Scientist: The target is a bacterial bAvd-like domain-containing protein: MNNDFTQNLPIVQRIYGFYKTFHSYLGKFPKSEKYTLGQTIESNTLKMLEEILLVGNSSIDPSLKKDKLILASSKLDLIKLLIRLSYDIKAIDQKGYIALEEMLQEIGKMLGGWIRSIKV

The starting minibinder is: QQSSRILIFRKILSGLEKVSNGSGPRKYLRDLKKLLRRLQKFLENSKDPEERQLIIAFIRIVEERIEEVKEDIEDGGDDDEEEEEEEEEEE

In silico complex, binder last:
């Protein structure tokens, strides 16, 4: 029996680190960007978290589990694009961009490994 | 180069906003409250202590975000209200 908590919990820890760090930079966004760019990043981060929690806490068919993890990976890719946009428009500085991007890359490695481990 | 990238990303963001059925701080506040309720449900169903502690930590940040958005609404809206007042009546 595979323990779903063993696979999802490290990813949840990394998403928390990203979200906490992003929150510290979001406070510095110009107001015009908080409710467009910032909102979209935050919402997709929390929706990605929901998908990871749902898969980790359910005994669902491996094909369906894999599909949900691919959806989480799609949200991750979008978040990467929007973090790059945040840097390009100077809503976050280079230090913030590097820190946030490194966290997103690590989440991507874990998510990719999880997806590949699922046989369907 | 950077201008082209910014324009492309802005088009992507604009498309996502159209799909999300609007924008603005009031919608953002409602979306955060919905996400908070979903996190609270995950916490109710979570049994692993470490997972529970992480969900609690997410909830605290989302609660701070909700308060920050409320403050932004109050600071910016004391003289220009227009016709966006609706009572929240959900069953």
């Amino acid at each position: 029996m595979n323990n779903d908590f063993t696979q999802n919990l490290p990813i949840v820890q990394r998403i928390y680190g990203f979200y906490k760090t992003f929150h510290s930079y979001l406070g510095k966004f110009p107001k015009s960007e908080k409710y467009t760019l910032g909102q979209t990043i935050e919402s997709n981060t929390l929706k990605m978290l929901e998908e990871i929690l749902l898969v980790g806490n359910s005994s669902i068919d491996p094909s369906l589990k894999k599909d949900k993890l691919i959806l989480a990976s799609s949200k991750l890719d979008l978040i990467k694009l929007l973090i790059r946009l945040s840097y390009d428009i100077k809503a976050i500085d280079q230090k913030g961009y590097i820190a946030l991007e490194e966290m997103l890359q690590e989440i991507g490695k874990m998510l990719g490994g999880w997806i590949r481990s699922i046989k369907v | 180069q950077q201008s082209s990238r910014i324009l492309i990303f802005r088009k992507i963001l604009s498309g996502l906003e159209k799909v999300s059925n609007g924008s603005g701080p009031r919608k953002y506040l409602r979306d955060l409250k919905k996400l908070l309720r979903r996190l609270q449900k995950f916490l109710e169903n979570s049994k692993d202590p470490e997972e529970r502690q992480l969900i609690i930590a997410f909830i605290r940040i989302v609660e701070e975000r909700i308060e920050e958005v409320k403050e932004d609404i109050e600071d910016g809206g004391d003289d220009d209200e227009e016709e966006e007042e609706e009572e929240e009546e959900e069953e």

Colleague: All structures and binding effects here are computed, not measured.

Scientist: The first trial is Q2->H/Y28->H/L39->M/I61->K. What do those binder residues touch?

Colleague: On the target, Q2 hydrogen-bonds to D88's backbone, Y28 lies against Y35, Q39 and E42, L39 grazes L49, and I61 contacts Y16, Y19, K20 and H23. Predicted affinity falls sharply, and no reliable pose emerges. Putting a charge among the rings around position 61 may hurt, as may losing Y28's hydrogen bond to E42.

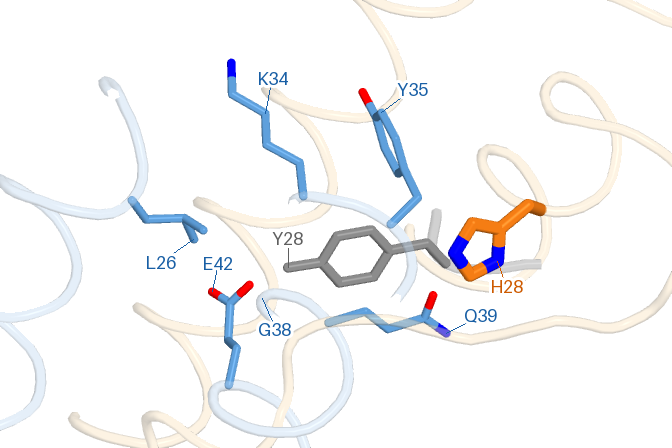
Y28->H overlaid on the baseline pose near target Y35, Q39 and E42, with the old side chain gray, the new one orange and target residues blue. Only one of the repeated predictions is pictured each time, with dashes for its possible hydrogen bonds; only those that persist from model to model count as bonds in the text.

Scientist: What about L54->V alone?

Colleague: L54, in the binder's third helix, rests on target V12, Q13 and Y16. The variant is a poorer predicted binder. Valine keeps those neighbors, while binder E51 switches its hydrogen bond from target N57 to N8. The shorter, beta-branched side chain probably fits less snugly and suits a helix less well.

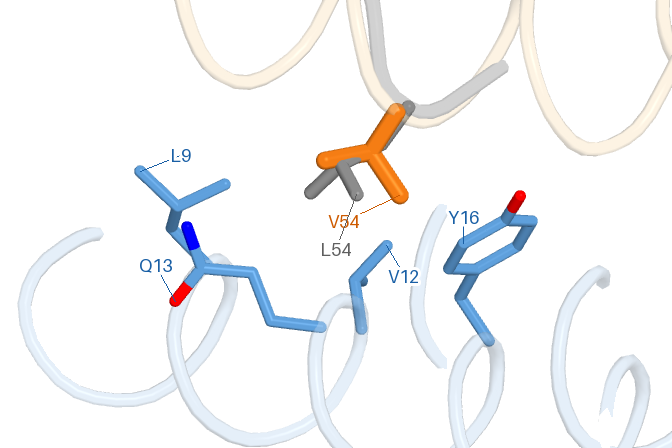
L54->V beside target V12, Q13 and Y16.

Scientist: And R65->K?

Colleague: R65 lies along target H23 and L26 and forms a salt bridge with E42. The predicted loss is large, with no dependable pose. Lysine keeps the charge, so arginine's reach and flat, hydrogen-bonding tip likely matter.

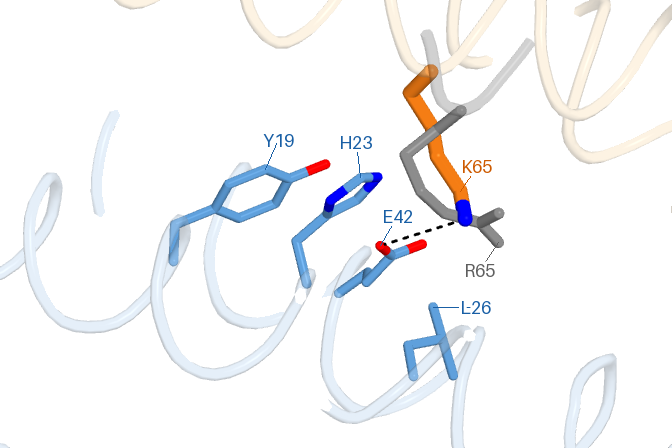
R65->K near target H23, L26 and E42.

Scientist: How does L39->F fare?

Colleague: L39, in the second helix, only brushes target L49. Predicted affinity rises, and this becomes the baseline. F39 reaches target L46, L49, E50 and L53, apparently filling a largely hydrophobic space that leucine leaves open.

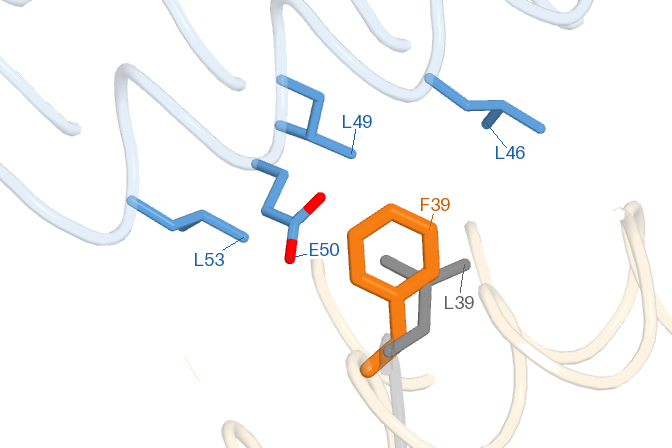
L39->F among target L46, L49, E50 and L53.

Scientist: Next is I6->H/F9->A/E51->Q/R65->L.

Colleague: I6 touches target D88, and F9 sits on L81, R84 and L85. E51 hydrogen-bonds to target N57, and R65 pairs with E42. The modelled interaction gets much weaker, and placement is uncertain. Leucine cannot form R65's salt bridge, a plausible cause, though removing F9's ring could contribute.

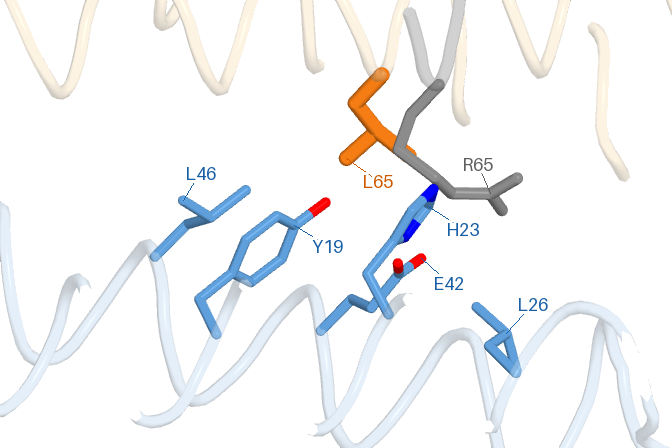
R65->L near target H23, L26 and E42.

Scientist: What happens with L16->F/F42->Y/E68->Q/V69->W?

Colleague: On the target, L16 meets L78, F42 covers E50, L53 and L54, E68 hydrogen-bonds to H23, and V69 touches Y35. This is a far poorer predicted binder, without a trustworthy pose. The larger rings may crowd the interface, but no mutation can be singled out.

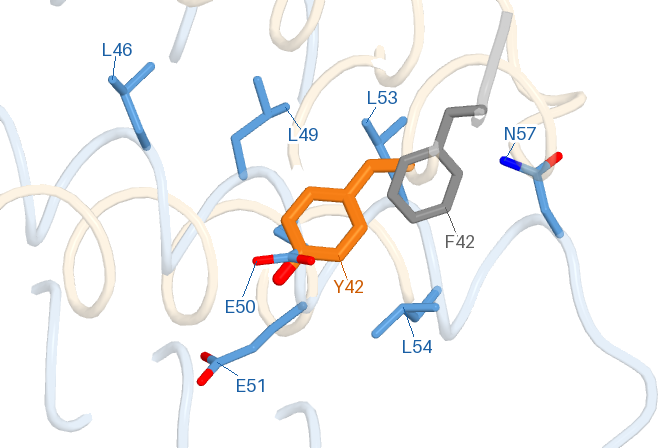
F42->Y overlaid on the baseline pose near target E50, L53 and L54.

Scientist: Then I6->Q/G24->L/L35->F/F42->K?

Colleague: I6 contacts target D88, G24 skims Y35 and Q39, L35 rests on L46, and F42 covers E50, L53 and L54. The result is a predicted gain and a new baseline. F35 spreads over target S43, L46, K47 and E50, while K42 lies on L53 and hydrogen-bonds to N57. Q6 and L24 make only glancing contact. The broader ring at 35 may help, though the credit belongs to the set.

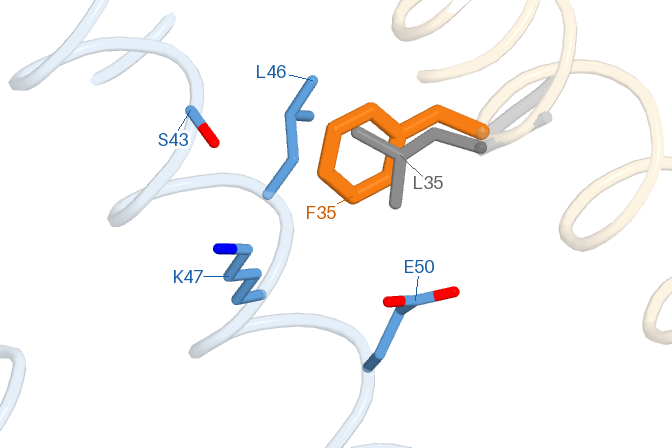
L35->F against target S43, L46, K47 and E50.

Scientist: What about I61->L/D75->E/G76->L?

Colleague: I61 sits among target Y16, Y19, K20 and H23, while D75 and G76 have no lasting target contact. The modelled interaction gets stronger, so these mutations join the baseline. L61 keeps its neighbors and adds a backbone hydrogen bond to H23. E75 forms a salt bridge with target K31, and binder E68 trades H23 for one with K34. L76 stays clear of the target. Better charge pairing may contribute, as may replacing glycine with a helix-friendly residue.

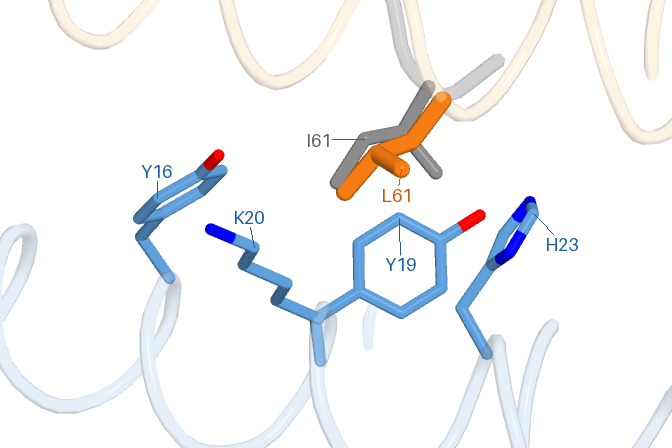
I61->L among target Y16, Y19, K20 and H23.

Scientist: And L13->Q/F35->Y/K42->S?

Colleague: L13 now has no consistent target contact, F35 spans target S43, L46, K47 and E50, and K42 leans on L53. Predicted affinity falls. Y35 loses S43, and neither S42 nor Q13 engages the target. Serine is probably too short to cover L53, and tyrosine's hydroxyl may shift the ring.

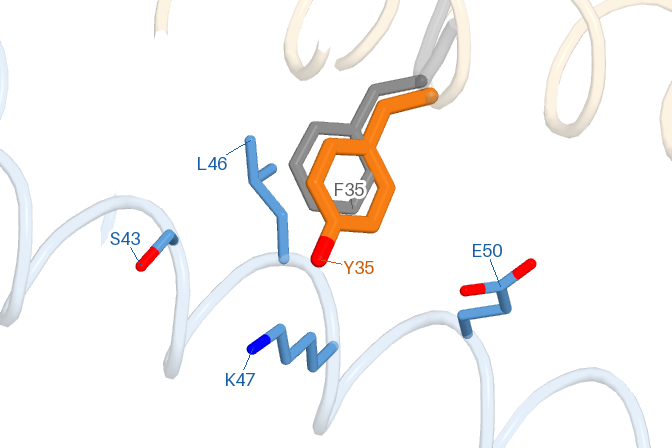
F35->Y beside target S43, L46, K47 and E50.

Scientist: How about L13->D/L32->V/E68->D/D72->E?

Colleague: L13 is off the interface and L32 grazes target L46. E68 and D72 both pair with target K34, and D72 also touches K31 and hydrogen-bonds to Y35. There is a large predicted loss. D68 gives up its salt bridge, E72 loses K31, and binder L61 separates from H23. D13 and V32 stay off the target. Both acids keep their charge, suggesting that length matters here.

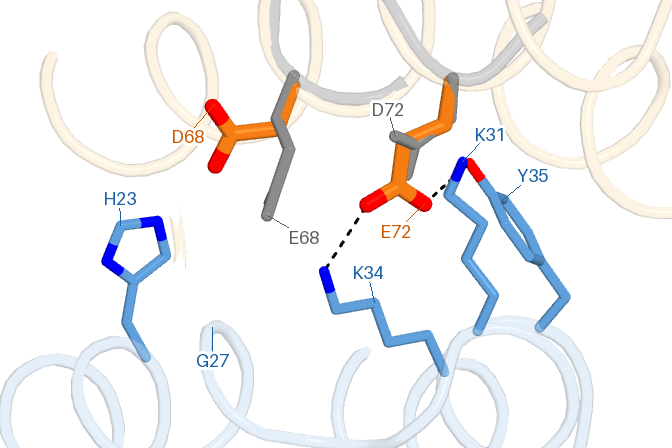
D72->E and E68->D near target K31, K34 and Y35.

Scientist: Next comes F9->Y/E51->Y/R65->F.

Colleague: F9 rests on target L85, and E51 touches L9 and hydrogen-bonds to N57. R65 engages target L26, E42 and H23, including its backbone. Predicted affinity drops steeply. Y9 keeps L85 and Y51 meets target F5 and L53, but F65 retains only H23. The new packing apparently cannot replace the lost salt bridge and hydrogen bonds.

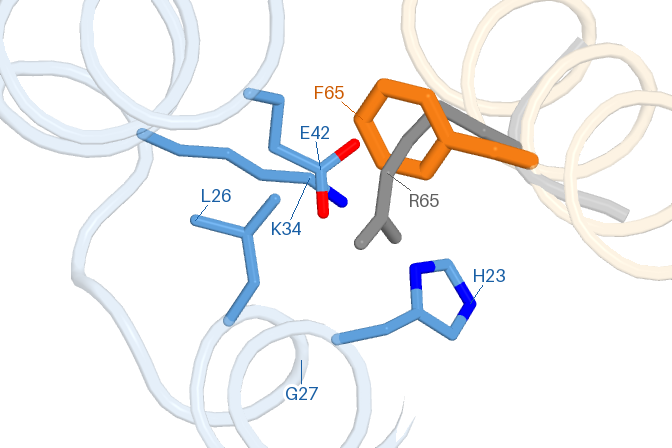
R65->F near target H23, L26 and E42.

Scientist: What does Y28->D/E64->W/D72->Y do?

Colleague: Y28 lies on target Y35 and Q39 and hydrogen-bonds to E42. E64 brushes target H23, and D72 engages K31, K34 and Y35. The variant is a much poorer predicted binder with no settled pose. Aspartate at 28 may repel E42, and tyrosine at 72 cannot supply K34's countercharge.

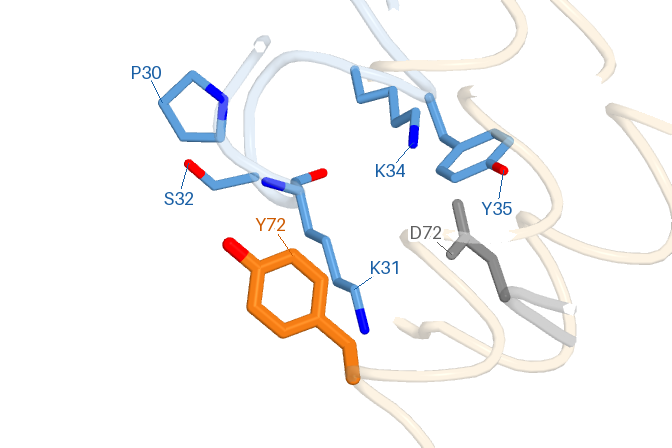
D72->Y overlaid on the baseline pose near target K31, K34 and Y35.

Scientist: And L32->I/D48->I/L61->Y?

Colleague: L32 skims target L46, the loop residue D48 skims T6 and L9, and L61 nestles among Y16, Y19, K20 and H23. The modelled interaction weakens greatly. I32 grazes target E42 and I48 meets F5. Y61 keeps its neighbors but loses the backbone hydrogen bond, and binder E68 swaps K34 for H23. The bulky ring may nudge the helix out of position.

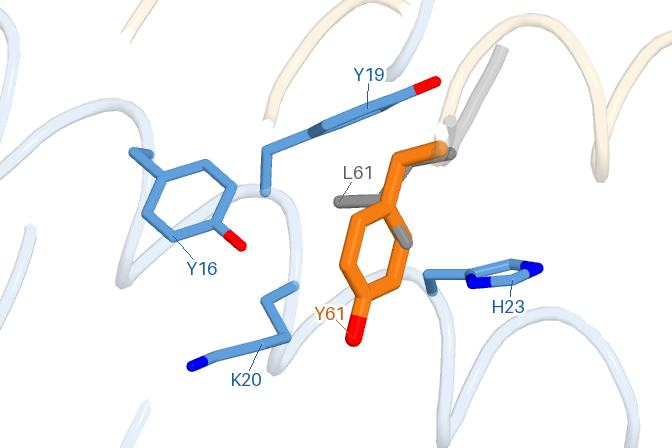
L61->Y among target Y16, Y19, K20 and H23.

Scientist: What about F35->M/L61->V/D79->N?

Colleague: F35 covers target S43, L46, K47 and E50, L61 contacts Y16, Y19, K20 and H23, and D79 has no steady partner. The predicted loss is substantial. The pose shifts, with M35 keeping only L46 and K47, V61 only Y19, and N79 still unpaired. Smaller side chains likely leave both patches underfilled.

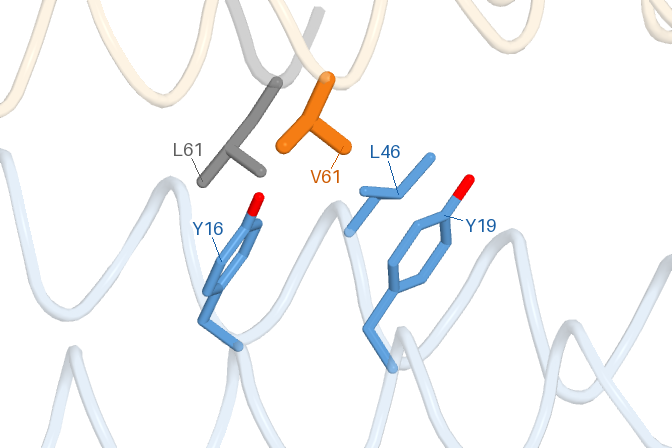
L61->V near target Y16, Y19 and L46, with the old binder overlaid on the new pose.

Scientist: Then Q2->E/D48->E/V62->D/R65->F?

Colleague: Q2 is now off the interface, D48 brushes target T6 and L9, V62 touches L46, and R65 holds H23, L26 and E42. Predicted affinity falls a long way. E48 meets target F5, D62 hydrogen-bonds to Y19, and F65 lies on Y19, H23 and E42 without a salt bridge. Losing that pair while putting an acid into a hydrophobic spot is probably costly.

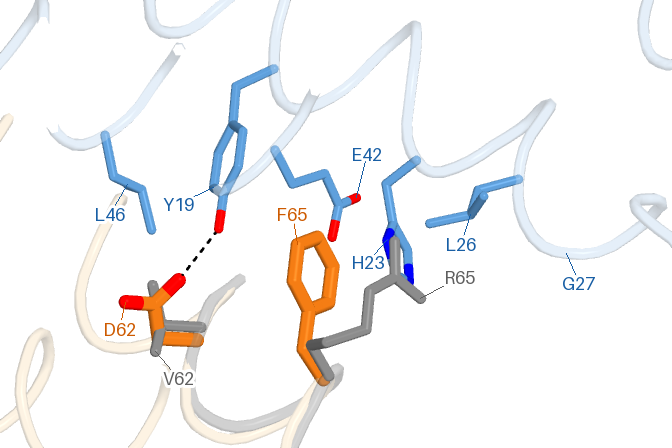
R65->F and V62->D near target Y19, H23, E42 and L46.

Scientist: How does Q2->D/Y28->N/F58->N/E68->L turn out?

Colleague: Q2 has no target partner, Y28 contacts target Y35, Q39 and E42, F58 sits against I15, Y16, Y19 and L49, and E68 pairs with K34. The modelled interaction is far weaker, and the binder cannot be placed reliably. Small, polar asparagines presumably cannot replace the rings' packing, and leucine cannot form a salt bridge.

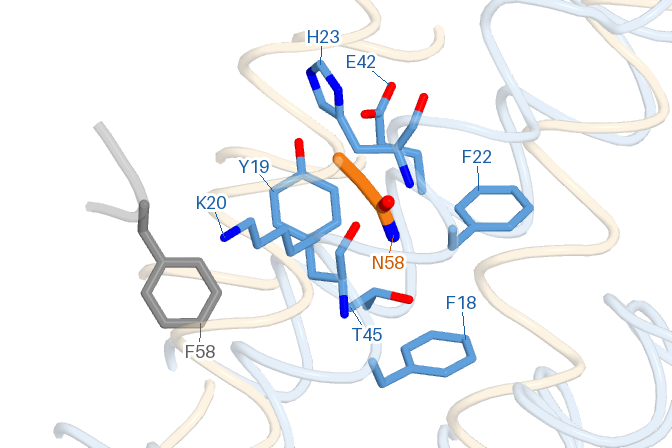
F58->N overlaid on the baseline pose near target Y19, K20 and H23.

Scientist: What about D72->E alone?

Colleague: D72 touches target K31, pairs with K34 and hydrogen-bonds to Y35. The mutation brings a large predicted loss. E72 keeps both bonds but loses K31, while binder E68 loses K34 and L61 loses H23. The extra methylene seems to disturb contacts along the helix, which could also explain much of the earlier loss involving this mutation.

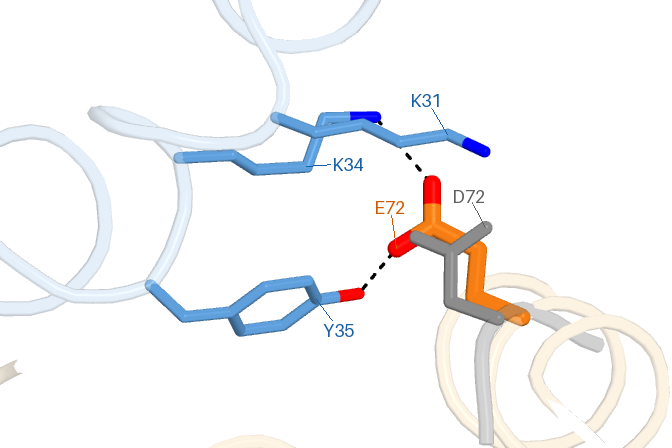
D72->E beside target K31, K34 and Y35.

Scientist: And L13->Y/L54->M/F58->K/D79->N?

Colleague: L13 and D79 make no lasting target contact. L54 rests on target V12 and Q13, and F58 on I15, Y16, Y19 and L49. Predicted affinity plunges, with no convincing pose. Burying a charge in F58's hydrophobic site is a likely cause, though it is not isolated.

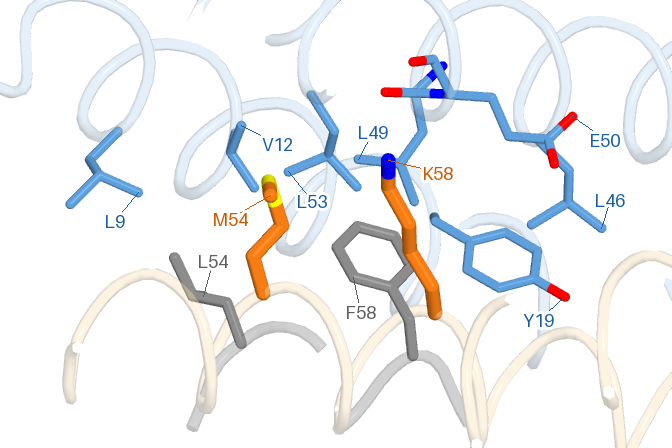
F58->K and L54->M overlaid on the baseline pose near target V12, Y19 and L49.

Scientist: Which design is best overall?

Colleague: The one carrying I6->Q/G24->L/L35->F/L39->F/F42->K/I61->L/D75->E/G76->L. It is a far better predicted binder than the start, with a confidently modelled interface.

Its sequence is: QQSSRQLIFRKILSGLEKVSNGSLPRKYLRDLKKFLRRFQKKLENSKDPEERQLIIAFIRLVEERIEEVKEDIEELGDDDEEEEEEEEEEE

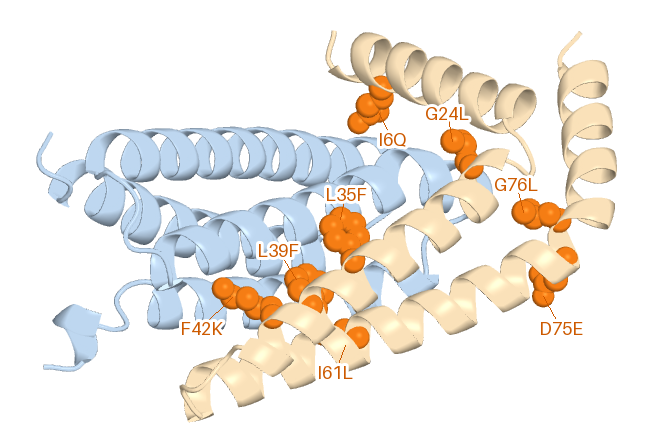
The final complex, with the target pale blue, the binder pale orange and side chains that differ from the start as orange spheres.

Scientist: So what does this target want from a binder?

Colleague: The predictions favor a well-filled hydrophobic center bordered by precisely placed charges, carried mainly by the binder's second and third helices. In the second, they favor phenylalanines at 35 and 39 around target L46, L49 and E50, and tyrosine at 28 against target Y35 and E42. In the third, they favor L54, F58 and L61 along the target helix from V12 to H23, with a nonpolar residue at 62 facing L46.

At the border, the predictions favor arginine at 65 for target E42, and the acids E68, D72 and E75 for target K31 and K34. Single mutations support L54, F39, R65 and D72 directly, while the other preferences are inferred from combined changes.

The predictions argue against polar or charged residues in the center, shrinking the packing side chains, and possibly a bulky ring at 61. Matching charge is not enough either, since lysine at 65 and glutamate at 72 each bring a large predicted loss.